The target is a bacterial OmpA-like domain-containing protein, possibly just one domain of it: MVIKEKIPEANIVLAGHTDSSGTEKYNDNLSLLRAKAVESYLKDKRGMPPDRIIVKGYGENAPIATNETKEGQARNRRVELLAAGKEGPAERLTP

The starting binder is an antibody Fv: VH: QVQLVQSGAELKKPGSSVKVSCKASGYTITAFNVNWVKQAPGQGLEWIGRILPLKGRTHYNQDFKDKATLTVDKSTNTAYMELSSLRSEDTAVYYCARAGNLYLVDWGQGTLVTVSS VL: DIQMTQSPSTLSASVGDRVTITCKASENLLYNLSWYQQKPGKAPKLLIYGVSNLQTGVPSRFSGSGSGTDFTLTISSLQPDDFATYYCGQADNYPDTFGQGTKVEVK

Folding the sequences together gives this model.
């Protein structure tokens, strides 16, 4: 995981995503759990304040690649780390 | 080049239905969500819903749940929106748009549907 | 449903002006706030996604900022091509919603 140390005062959004395998309900939960795992890593290993991290699961609803190939599915299985309300790169995270 | 080409303008009577097509080129329509947006004359944008074409799952704005039906034909690479029980307030330009993530990246040119007696 | 309220509804400006348009959400948003530009008779065009990220091909004079409920689109030096209507849109909470639009017109 890569977090840019130059954005210390911005809220961090962790957006979890899945591919389209499984049910929508299963993927909604999985995407949230995936984002929470990254949150726990940030809190435990990197000392991030808990009140600056916001997690959300998007399930299978926001694909960035086709779900028709294993390569596209792998790209969709992701956690995005975003600095809310600031200019900054969105980074793809794979726990 | 991603391109969405919509069917032509429609003049309809109240109580009838219309089916607007949105043909995709430059990508396979099952790869990304297709969204539909209404713009009444002189008005802003109103989200109708989206279809996740691989499974055909749909999400509708509650205001359009009994008005619009979204489908995809994979064999022709085309998305469709059917509007039923047309009324004068359904007169609008209707857009289809491809989402990347949840953002509407590529838009069709719009289809004017006019409902008059 | 999240209401998106833009200010102003209409803005008169001259080429070279700094233009600021605001968008207020009725509930906190996380990051799925976008800005669209629309010219008469044309489809909307994505300018900004994720609050502050420029879409490919959009001039660097456009910028987005904000958090929570308050968001801003800024045009640092208005150009003739920028006279248009601007919409904010959110996709953080179903159903997706748009602001009512801000028309930027010649002073």
């Amino acid at each position: 995981m890569v977090i840019k140390e130059k954005i210390p005062e911005a809220n961090i959004v962790l957006a979890g995503h899945t591919d389209s395998s499984g049910t929508e309900k299963y993927n909604d939960n999985l995407s949230l759990l995936r984002a929470k795992a990254v949150e726990s890593y940030l809190k435990d290993k990197r000392g991030m304040p808990p009140d600056r991290i916001i997690v959300k699961g998007y399930g299978e609803n926001a694909p960035i690649a086709t779900n028709e190939t294993k390569e596209g599915q792998a790209r969709n299985r992701r956690v995005e780390l975003l600095a809310a309300g600031k200019e900054g790169p969105a980074e793809r995270l794979t726990p | 080049q991603v391109q969405l080409v919509q069917s032509g303008a429609e003049l309809k009577k109240p109580g009838s239905s219309v089916k607007v097509s949105c043909k995709a080129s430059g990508y396979t329509i099952t790869a990304f969500n297709v969204n539909w947006v209404k713009q009444a004359p002189g008005q802003g944008l109103e989200w109708i819903g989206r279809i996740l074409p691989l499974k055909g799952r749909t999400h509708y704005n509650q205001d359009f749940k009994d008005k619009a039906t979204l489908t995809v034909d994979k064999s022709t690479n085309t998305a469709y929106m059917e509007l039923s029980s047309l009324r004068s307030e359904d007169t609008a330009v209707y857009y289809c748009a491809r989402a990347g993530n949840l953002y509407l990246v590529d838009w069709g040119q719009g289809t004017l549907v006019t409902v008059s007696s | 449903d999240i209401q998106m309220t833009q200010s102003p509804s209409t803005l008169s400006a001259s080429v070279g002006d700094r233009v600021t348009i605001t968008c207020k959400a009725s509930e906190n948003l996380l990051y799925n706030l976008s800005w669209y530009q629309q010219k008469p008779g044309k489809a909307p065009k994505l300018l900004i996604y994720g609050v502050s990220n420029l879409q490919t091909g959009v001039p660097s004079r456009f910028s987005g900022s904000g958090s929570g409920t308050d968001f801003t689109l800024t045009i640092s030096s208005l150009q003739p091509d920028d006279f248009a209507t601007y919409y904010c849109g959110q996709a953080d909470n179903y159903p997706d919603t748009f602001g009512q639009g801000t028309k930027v017109e010649v002073k």

The site centers on a target loop running from Y58 to E68, with E24 on a helix to one side and the strand residues V13, I54, K56 and L82 to the other. The antibody's heavy chain (HC) covers most of the loop, and its light chain (LC) faces the strands. Binder residues carry an HC or LC label and are numbered sequentially along each chain, while unlabeled residues belong to the target. Every structure and outcome here is a computed prediction, with no assay behind it.

Each candidate is built on the working design, the best so far, and compared with it.

## Candidate 1: HC N33A

HC N33, in CDR-H1, hydrogen bonds to the backbone of N61. With alanine there, predicted affinity is about the same. The methyl group makes no lasting contact, so the lost bond seems to be worth little, perhaps because water can satisfy both partners. The starting design stays.

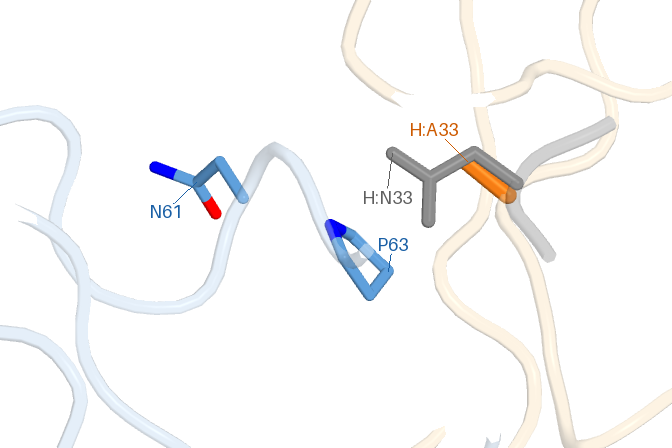
HC N33A beside target N61 and P63, with the old side chain gray, the new one orange and target residues blue. Only one of the repeated predictions is pictured each time, with dashes for its possible hydrogen bonds; the text follows the consensus of the predictions, so the two can differ.

## Candidate 2: HC F32Y + LC Y31S + LC S52Q

HC F32 rests against I64 and A65. LC Y31 lies across V13, A15, Y58 and L82 and hydrogen bonds to E80, while LC S52 only grazes E87 and G88.

Predicted affinity is lower, and the set is dropped. No reliable binding geometry emerges. Serine gives up much of the nonpolar surface at LC 31, a plausible cost, but the other substitutions may share the blame.

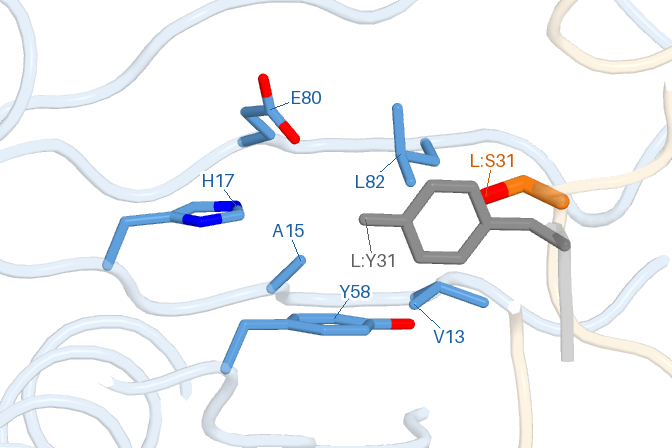
LC Y31S with target V13, A15, H17, Y58, E80 and L82.

## Candidate 3: LC D92E

In CDR-L3, LC D92 hydrogen bonds to Y58 and, through its backbone, to K56. Glutamate gives higher predicted affinity and enters the working design.

Both bonds survive, and the acid now forms a salt bridge with K56, probably thanks to its extra methylene of reach. LC N93 also picks up a hydrogen bond to K56, while HC L52 loses contact with N61, and LC Y31 with V13 and A15.

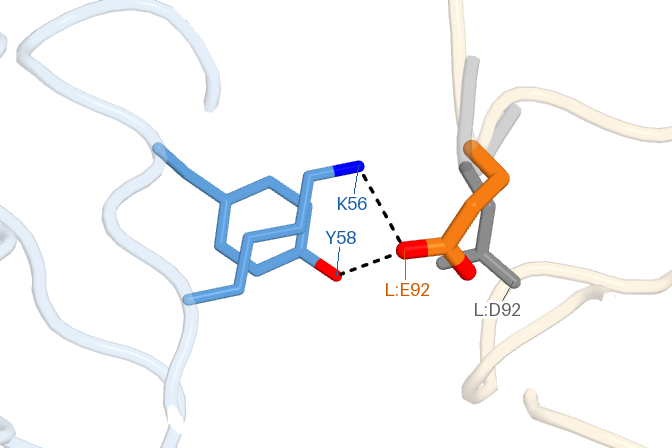
LC D92E with target K56 and Y58.

## Candidate 4: LC Y31I

LC Y31, in CDR-L1, now touches L82 and A90. Swapping in isoleucine leaves predicted affinity essentially unchanged. The branched side chain meets V13 and L82, which suggests that this hydrophobic patch does not require a ring. Tyrosine stays.

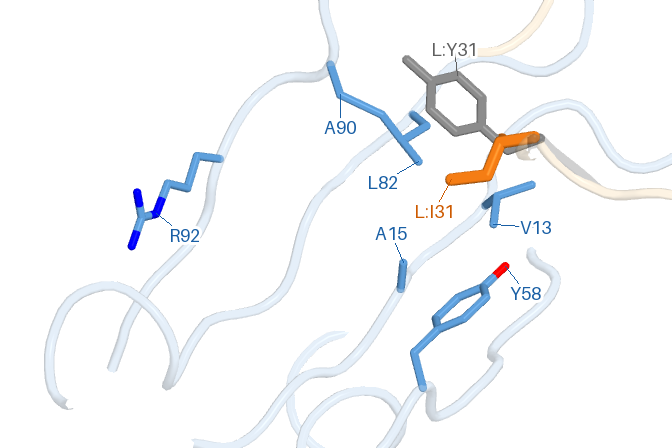
LC Y31I with target V13, A15, Y58, L82, A90 and R92.

## Candidate 5: LC L30I + LC E92I

LC L30 sits against V13, I54 and K56, and LC E92 holds K56 and Y58 through polar bonds. Predicted affinity is far lower for this pair, which is discarded.

The complex cannot be placed with confidence. Isoleucine at LC 92 can form neither the salt bridge nor a side-chain hydrogen bond, a likely cost, although its effect is not separated from that of LC L30I.

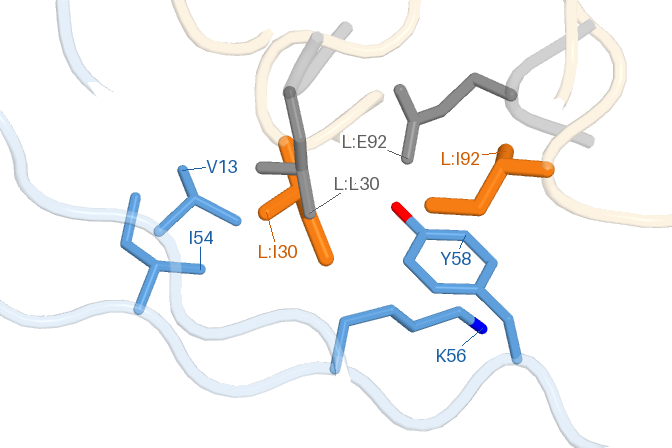
LC L30I + LC E92I with target V13, I54, K56 and Y58.

## Candidate 6: HC N101S

HC N101, in CDR-H3, makes a backbone-to-backbone hydrogen bond with P63. Predicted affinity is higher with serine, which is carried forward.

That bond persists, and HC L102 loses its contact with Y58. The contacts do not explain the gain, though a smaller side chain may fit more easily where the backbones approach closely.

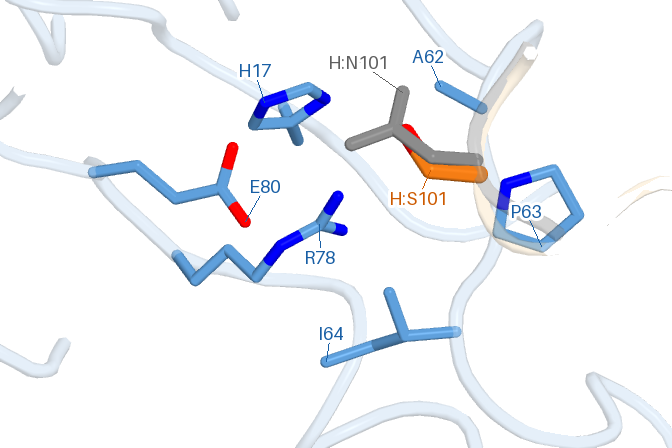
HC N101S with target H17, A62, P63, I64, R78 and E80.

## Candidate 7: HC S101W + LC L30M + LC N93Q

HC S101 supplies the backbone bond to P63, LC L30 contacts V13, I54 and K56, and LC N93 hydrogen bonds to K56. Together the substitutions give far lower predicted affinity, and none is kept.

The binding geometry becomes uncertain. Tryptophan may crowd the close approach to P63, but the LC changes could also disturb the contacts around K56.

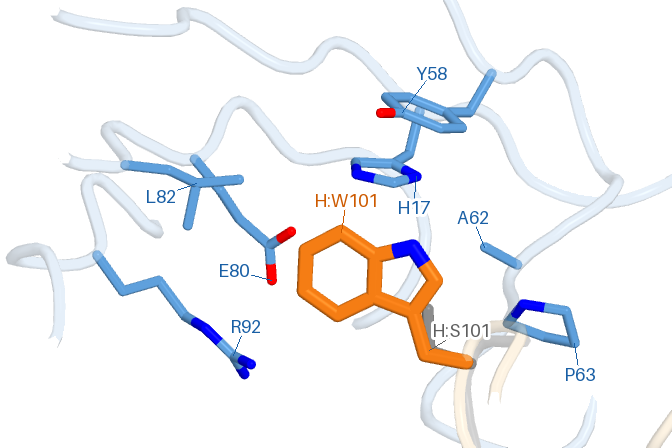
HC S101W with target H17, Y58, A62, P63, E80, L82 and R92.

## Candidate 8: HC L52Y + HC L54I + HC G100V

In CDR-H2, HC L52 touches N61 and HC L54 lies against N67 and E68. HC G100, in CDR-H3, has no stable contact. This time predicted affinity is higher, and all three join the working design.

HC Y52 still meets N61, HC I54 keeps E68, and HC V100 reaches I64. LC Y31 also regains A15, Y58 and its bond to E80. Covering the hydrophobic I64 with valine may help, but no candidate tests that alone.

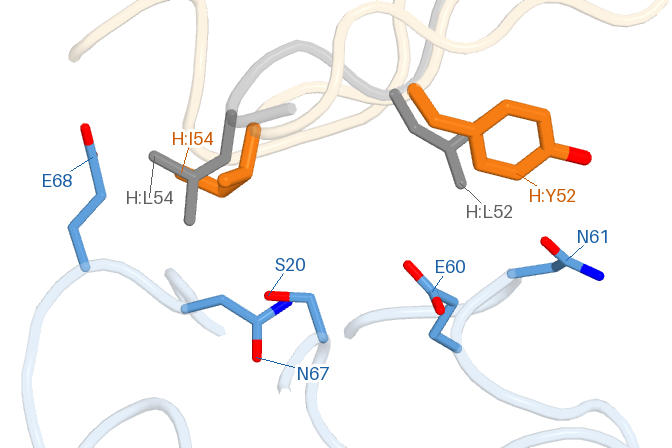
HC L52Y + HC L54I with target S20, E60, N61, N67 and E68.

## Candidate 9: HC N33I + LC Y31V

HC N33 bonds to the N61 backbone, and LC Y31 contacts A15, Y58 and L82 while bonding to E80. Predicted affinity hardly moves, so the working design stands.

HC I33 leans on N61 and P63, and LC V31 on V13 and L82. Nonpolar contact appears able to replace the hydrogen bonds, though a gain at one position could mask a loss at the other.

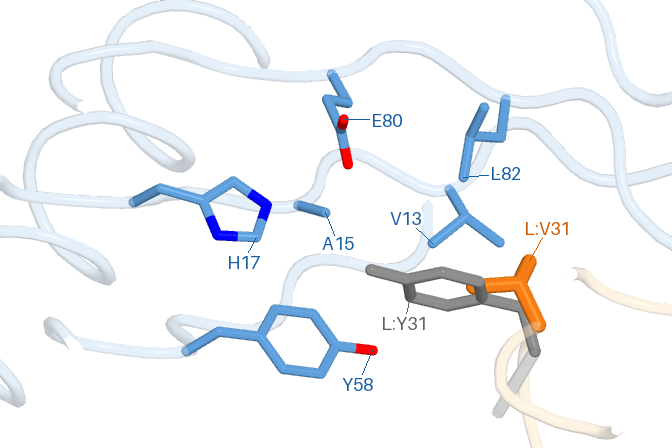
LC Y31V with target V13, A15, H17, Y58, E80 and L82.

## Candidate 10: LC S52L

LC S52, in CDR-L2, just brushes G88. Leucine makes no appreciable difference to predicted affinity and is not adopted. It does reach G85, K86 and E87, but this polar, probably flexible stretch seems to offer a hydrophobic side chain little reward.

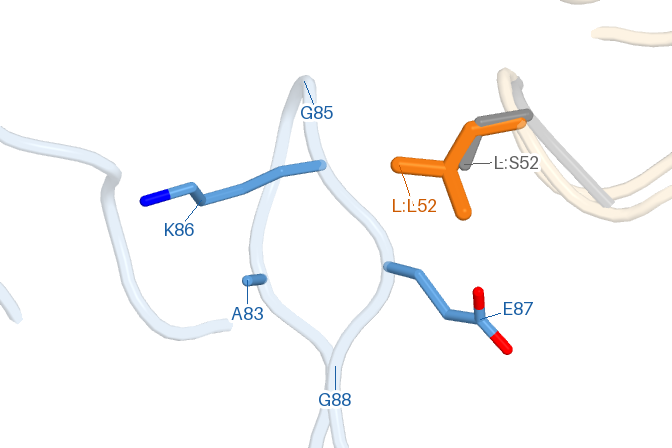
LC S52L with target A83, G85, K86, E87 and G88.

## Candidate 11: HC F32V + LC N32K

HC F32 covers I64 and A65, and LC N32 hydrogen bonds to Y58. The pair leaves predicted affinity level and is set aside.

The antibody shifts, putting HC V32 against P63 and LC K32 against Y58. HC Y52 takes over the N61 backbone bond from HC N33, HC R57 meets E60, and HC L102 meets N61. These gains may offset the losses.

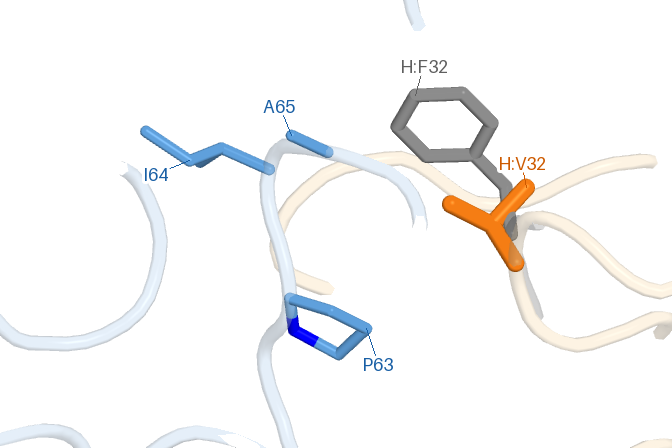
HC F32V with target P63, I64 and A65.

## Candidate 12: HC N33Y + HC Y52L + HC L102F

HC N33 bonds to the N61 backbone, HC Y52 rests on N61, and HC L102 touches A62. The result is lower predicted affinity, and the working design is unchanged.

HC Y33 bonds to N61 and lies against it and P63, while HC F102 spans Y58 and A62. However, HC L52 makes no lasting contact, and LC N32 loses its bond to Y58. Those losses may outweigh what the new rings add.

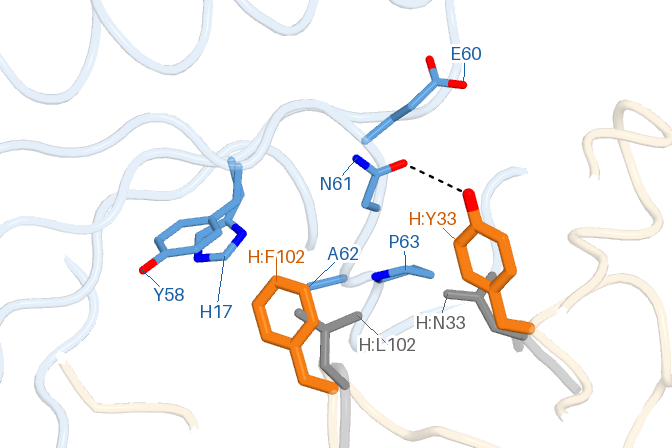
HC N33Y + HC L102F with target H17, Y58, E60, N61, A62 and P63.

## Candidate 13: HC Y52R + HC Y103V + LC L30I

HC Y52 contacts N61, HC Y103 skims R92, and LC L30 sits against V13, I54 and K56. Predicted affinity comes out lower, so none is retained.

LC I30 keeps the same partners, and HC V103 has none. As the antibody shifts, HC R52 forms a salt bridge with E24 and bonds to N61, but HC R57 loses those very interactions and HC K55 loses its salt bridge with E60. The added arginine may simply compete with the basic residues already there.

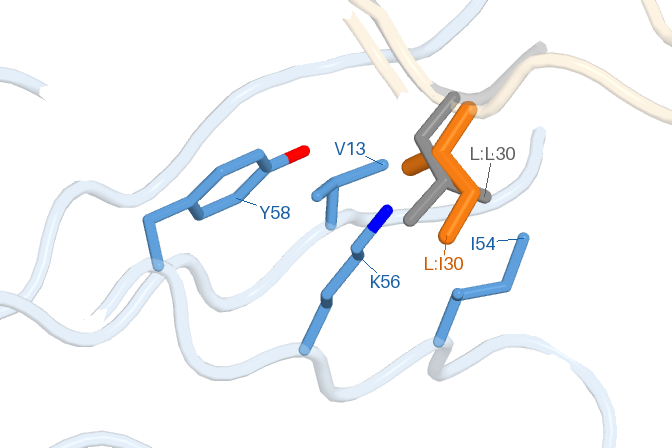
LC L30I with target V13, I54, K56 and Y58.

## Candidate 14: HC L102F + LC L29V

HC L102 touches A62, while LC L29 has no regular target contact. The pair earns higher predicted affinity and becomes part of the working design.

HC F102 contacts Y58 as well as A62, an aromatic pairing that may contribute, although it did not rescue candidate 12. LC V29 stays off the target but could reshape its loop: LC Y31 trades A15 and Y58 for V13, A83 and a bond to the N11 backbone, and LC L30 leaves I54.

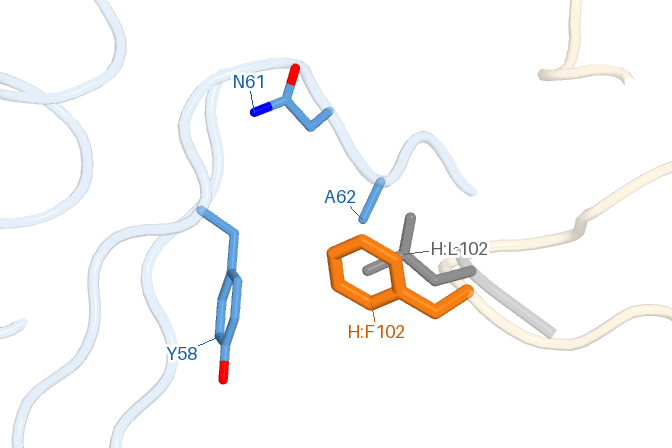
HC L102F with target Y58, N61 and A62.

## Candidate 15: HC N33F + HC G56D

HC N33 still bonds to the N61 backbone, and HC G56 makes no persistent contact. Predicted affinity is higher, and both are carried forward.

HC F33 lies against N61 and P63, while HC D56 stays clear of the target. HC F32 and HC Y52 also reach P63, with HC Y52 leaving N61 and bonding to N67. Proline often sits well among aromatic rings, so this cluster may help. Still, isoleucine and tyrosine at HC 33 reached P63 in combinations that brought no gain, and HC D56 could matter indirectly.

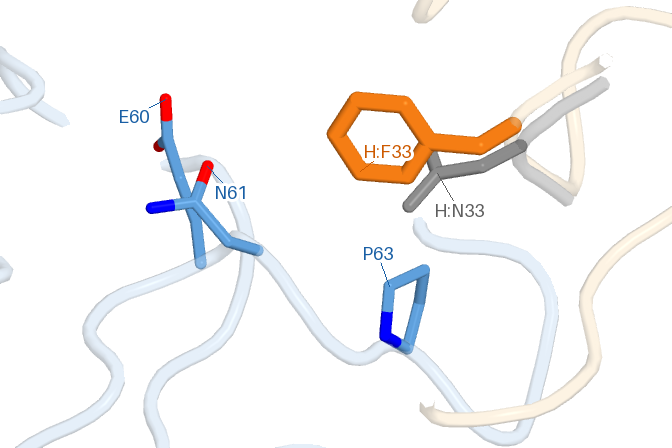
HC N33F with target E60, N61 and P63.

## Candidate 16: HC T30D + HC I54F

HC T30 hydrogen bonds to E68, and HC I54 contacts N67 and E68. With these substitutions predicted affinity is lower, and neither is kept.

HC F54 retains both contacts and adds S20, but HC D30 puts a negative charge beside E68. Trading a hydrogen bond for repulsion is the likelier cause, though the ring may also play a part.

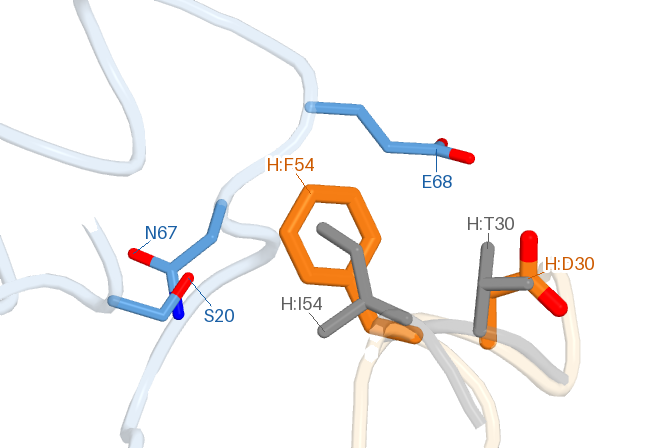
HC T30D + HC I54F with target S20, N67 and E68.

## Candidate 17: HC I54L + HC F102G

HC I54 rests against N67 and E68, and HC F102 against Y58 and A62. The candidate has lower predicted affinity and is passed over.

HC L54 keeps the same partners, whereas HC G102 scarcely reaches A62. HC Y52 also loses contact with P63, HC K55 with the S20 side chain or nearby atoms, and HC V100 with I64. Removing the ring probably leaves a gap and loosens CDR-H3, though that change is not tested alone.

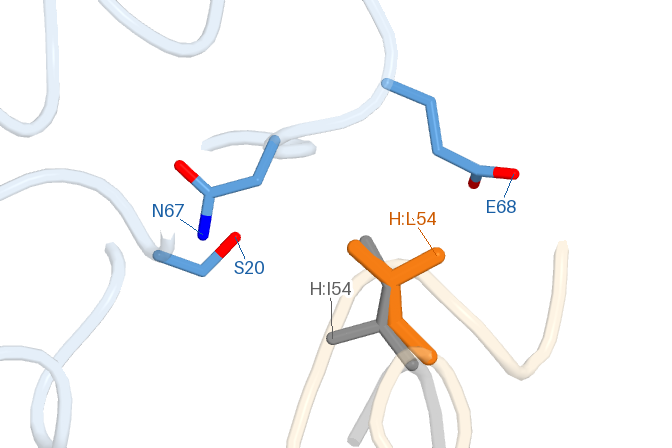
HC I54L with target S20, N67 and E68.

## What this target wants

Candidate 15 is the best overall, with a confidently modelled interface and far higher predicted affinity than the start. It carries HC N33F + HC L52Y + HC L54I + HC G56D + HC G100V + HC N101S + HC L102F + LC L29V + LC D92E.

Its sequence is: VH: QVQLVQSGAELKKPGSSVKVSCKASGYTITAFFVNWVKQAPGQGLEWIGRIYPIKDRTHYNQDFKDKATLTVDKSTNTAYMELSSLRSEDTAVYYCARAVSFYLVDWGQGTLVTVSS VL: DIQMTQSPSTLSASVGDRVTITCKASENVLYNLSWYQQKPGKAPKLLIYGVSNLQTGVPSRFSGSGSGTDFTLTISSLQPDDFATYYCGQAENYPDTFGQGTKVEVK

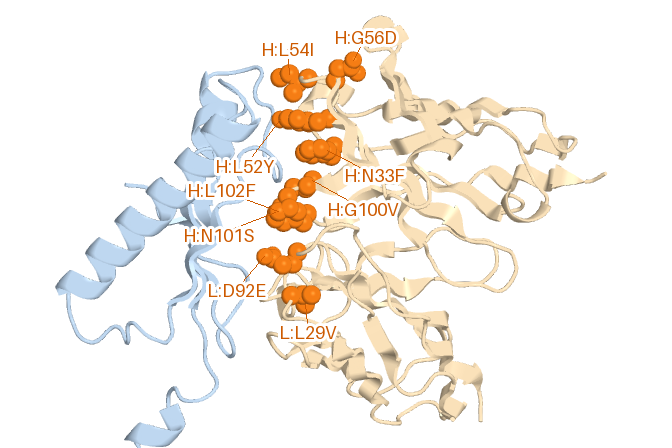
The whole final complex, with the target pale blue, the binder pale orange and side chains that differ from the start as orange spheres.

The predictions favor aromatic and nonpolar cover over the central loop: rings at HC 32, 33 and 52 around P63, valine at HC 100 against I64, and phenylalanine at HC 102 against Y58 and A62. Most of these changes arrived in combinations, so their individual worth is uncertain. The clearest single preferences are serine at HC 101, whose backbone bonds to P63, and glutamate at LC 92, long enough to pair with K56.

Around that core, the favored design keeps HC K55 and HC R57 facing the acidic E60 and E24, a neutral hydrogen-bond donor at HC 30 for E68, and leucine at LC 30 against V13 and K56. LC 31 appears to need nonpolar surface for V13 and L82, but not necessarily a ring.

With the same caution about combinations, the predictions argue against an acid beside E68, an extra arginine at HC 52, great bulk at HC 101, losing the charge at LC 92, and shrinking LC 31 to serine or HC 102 to glycine.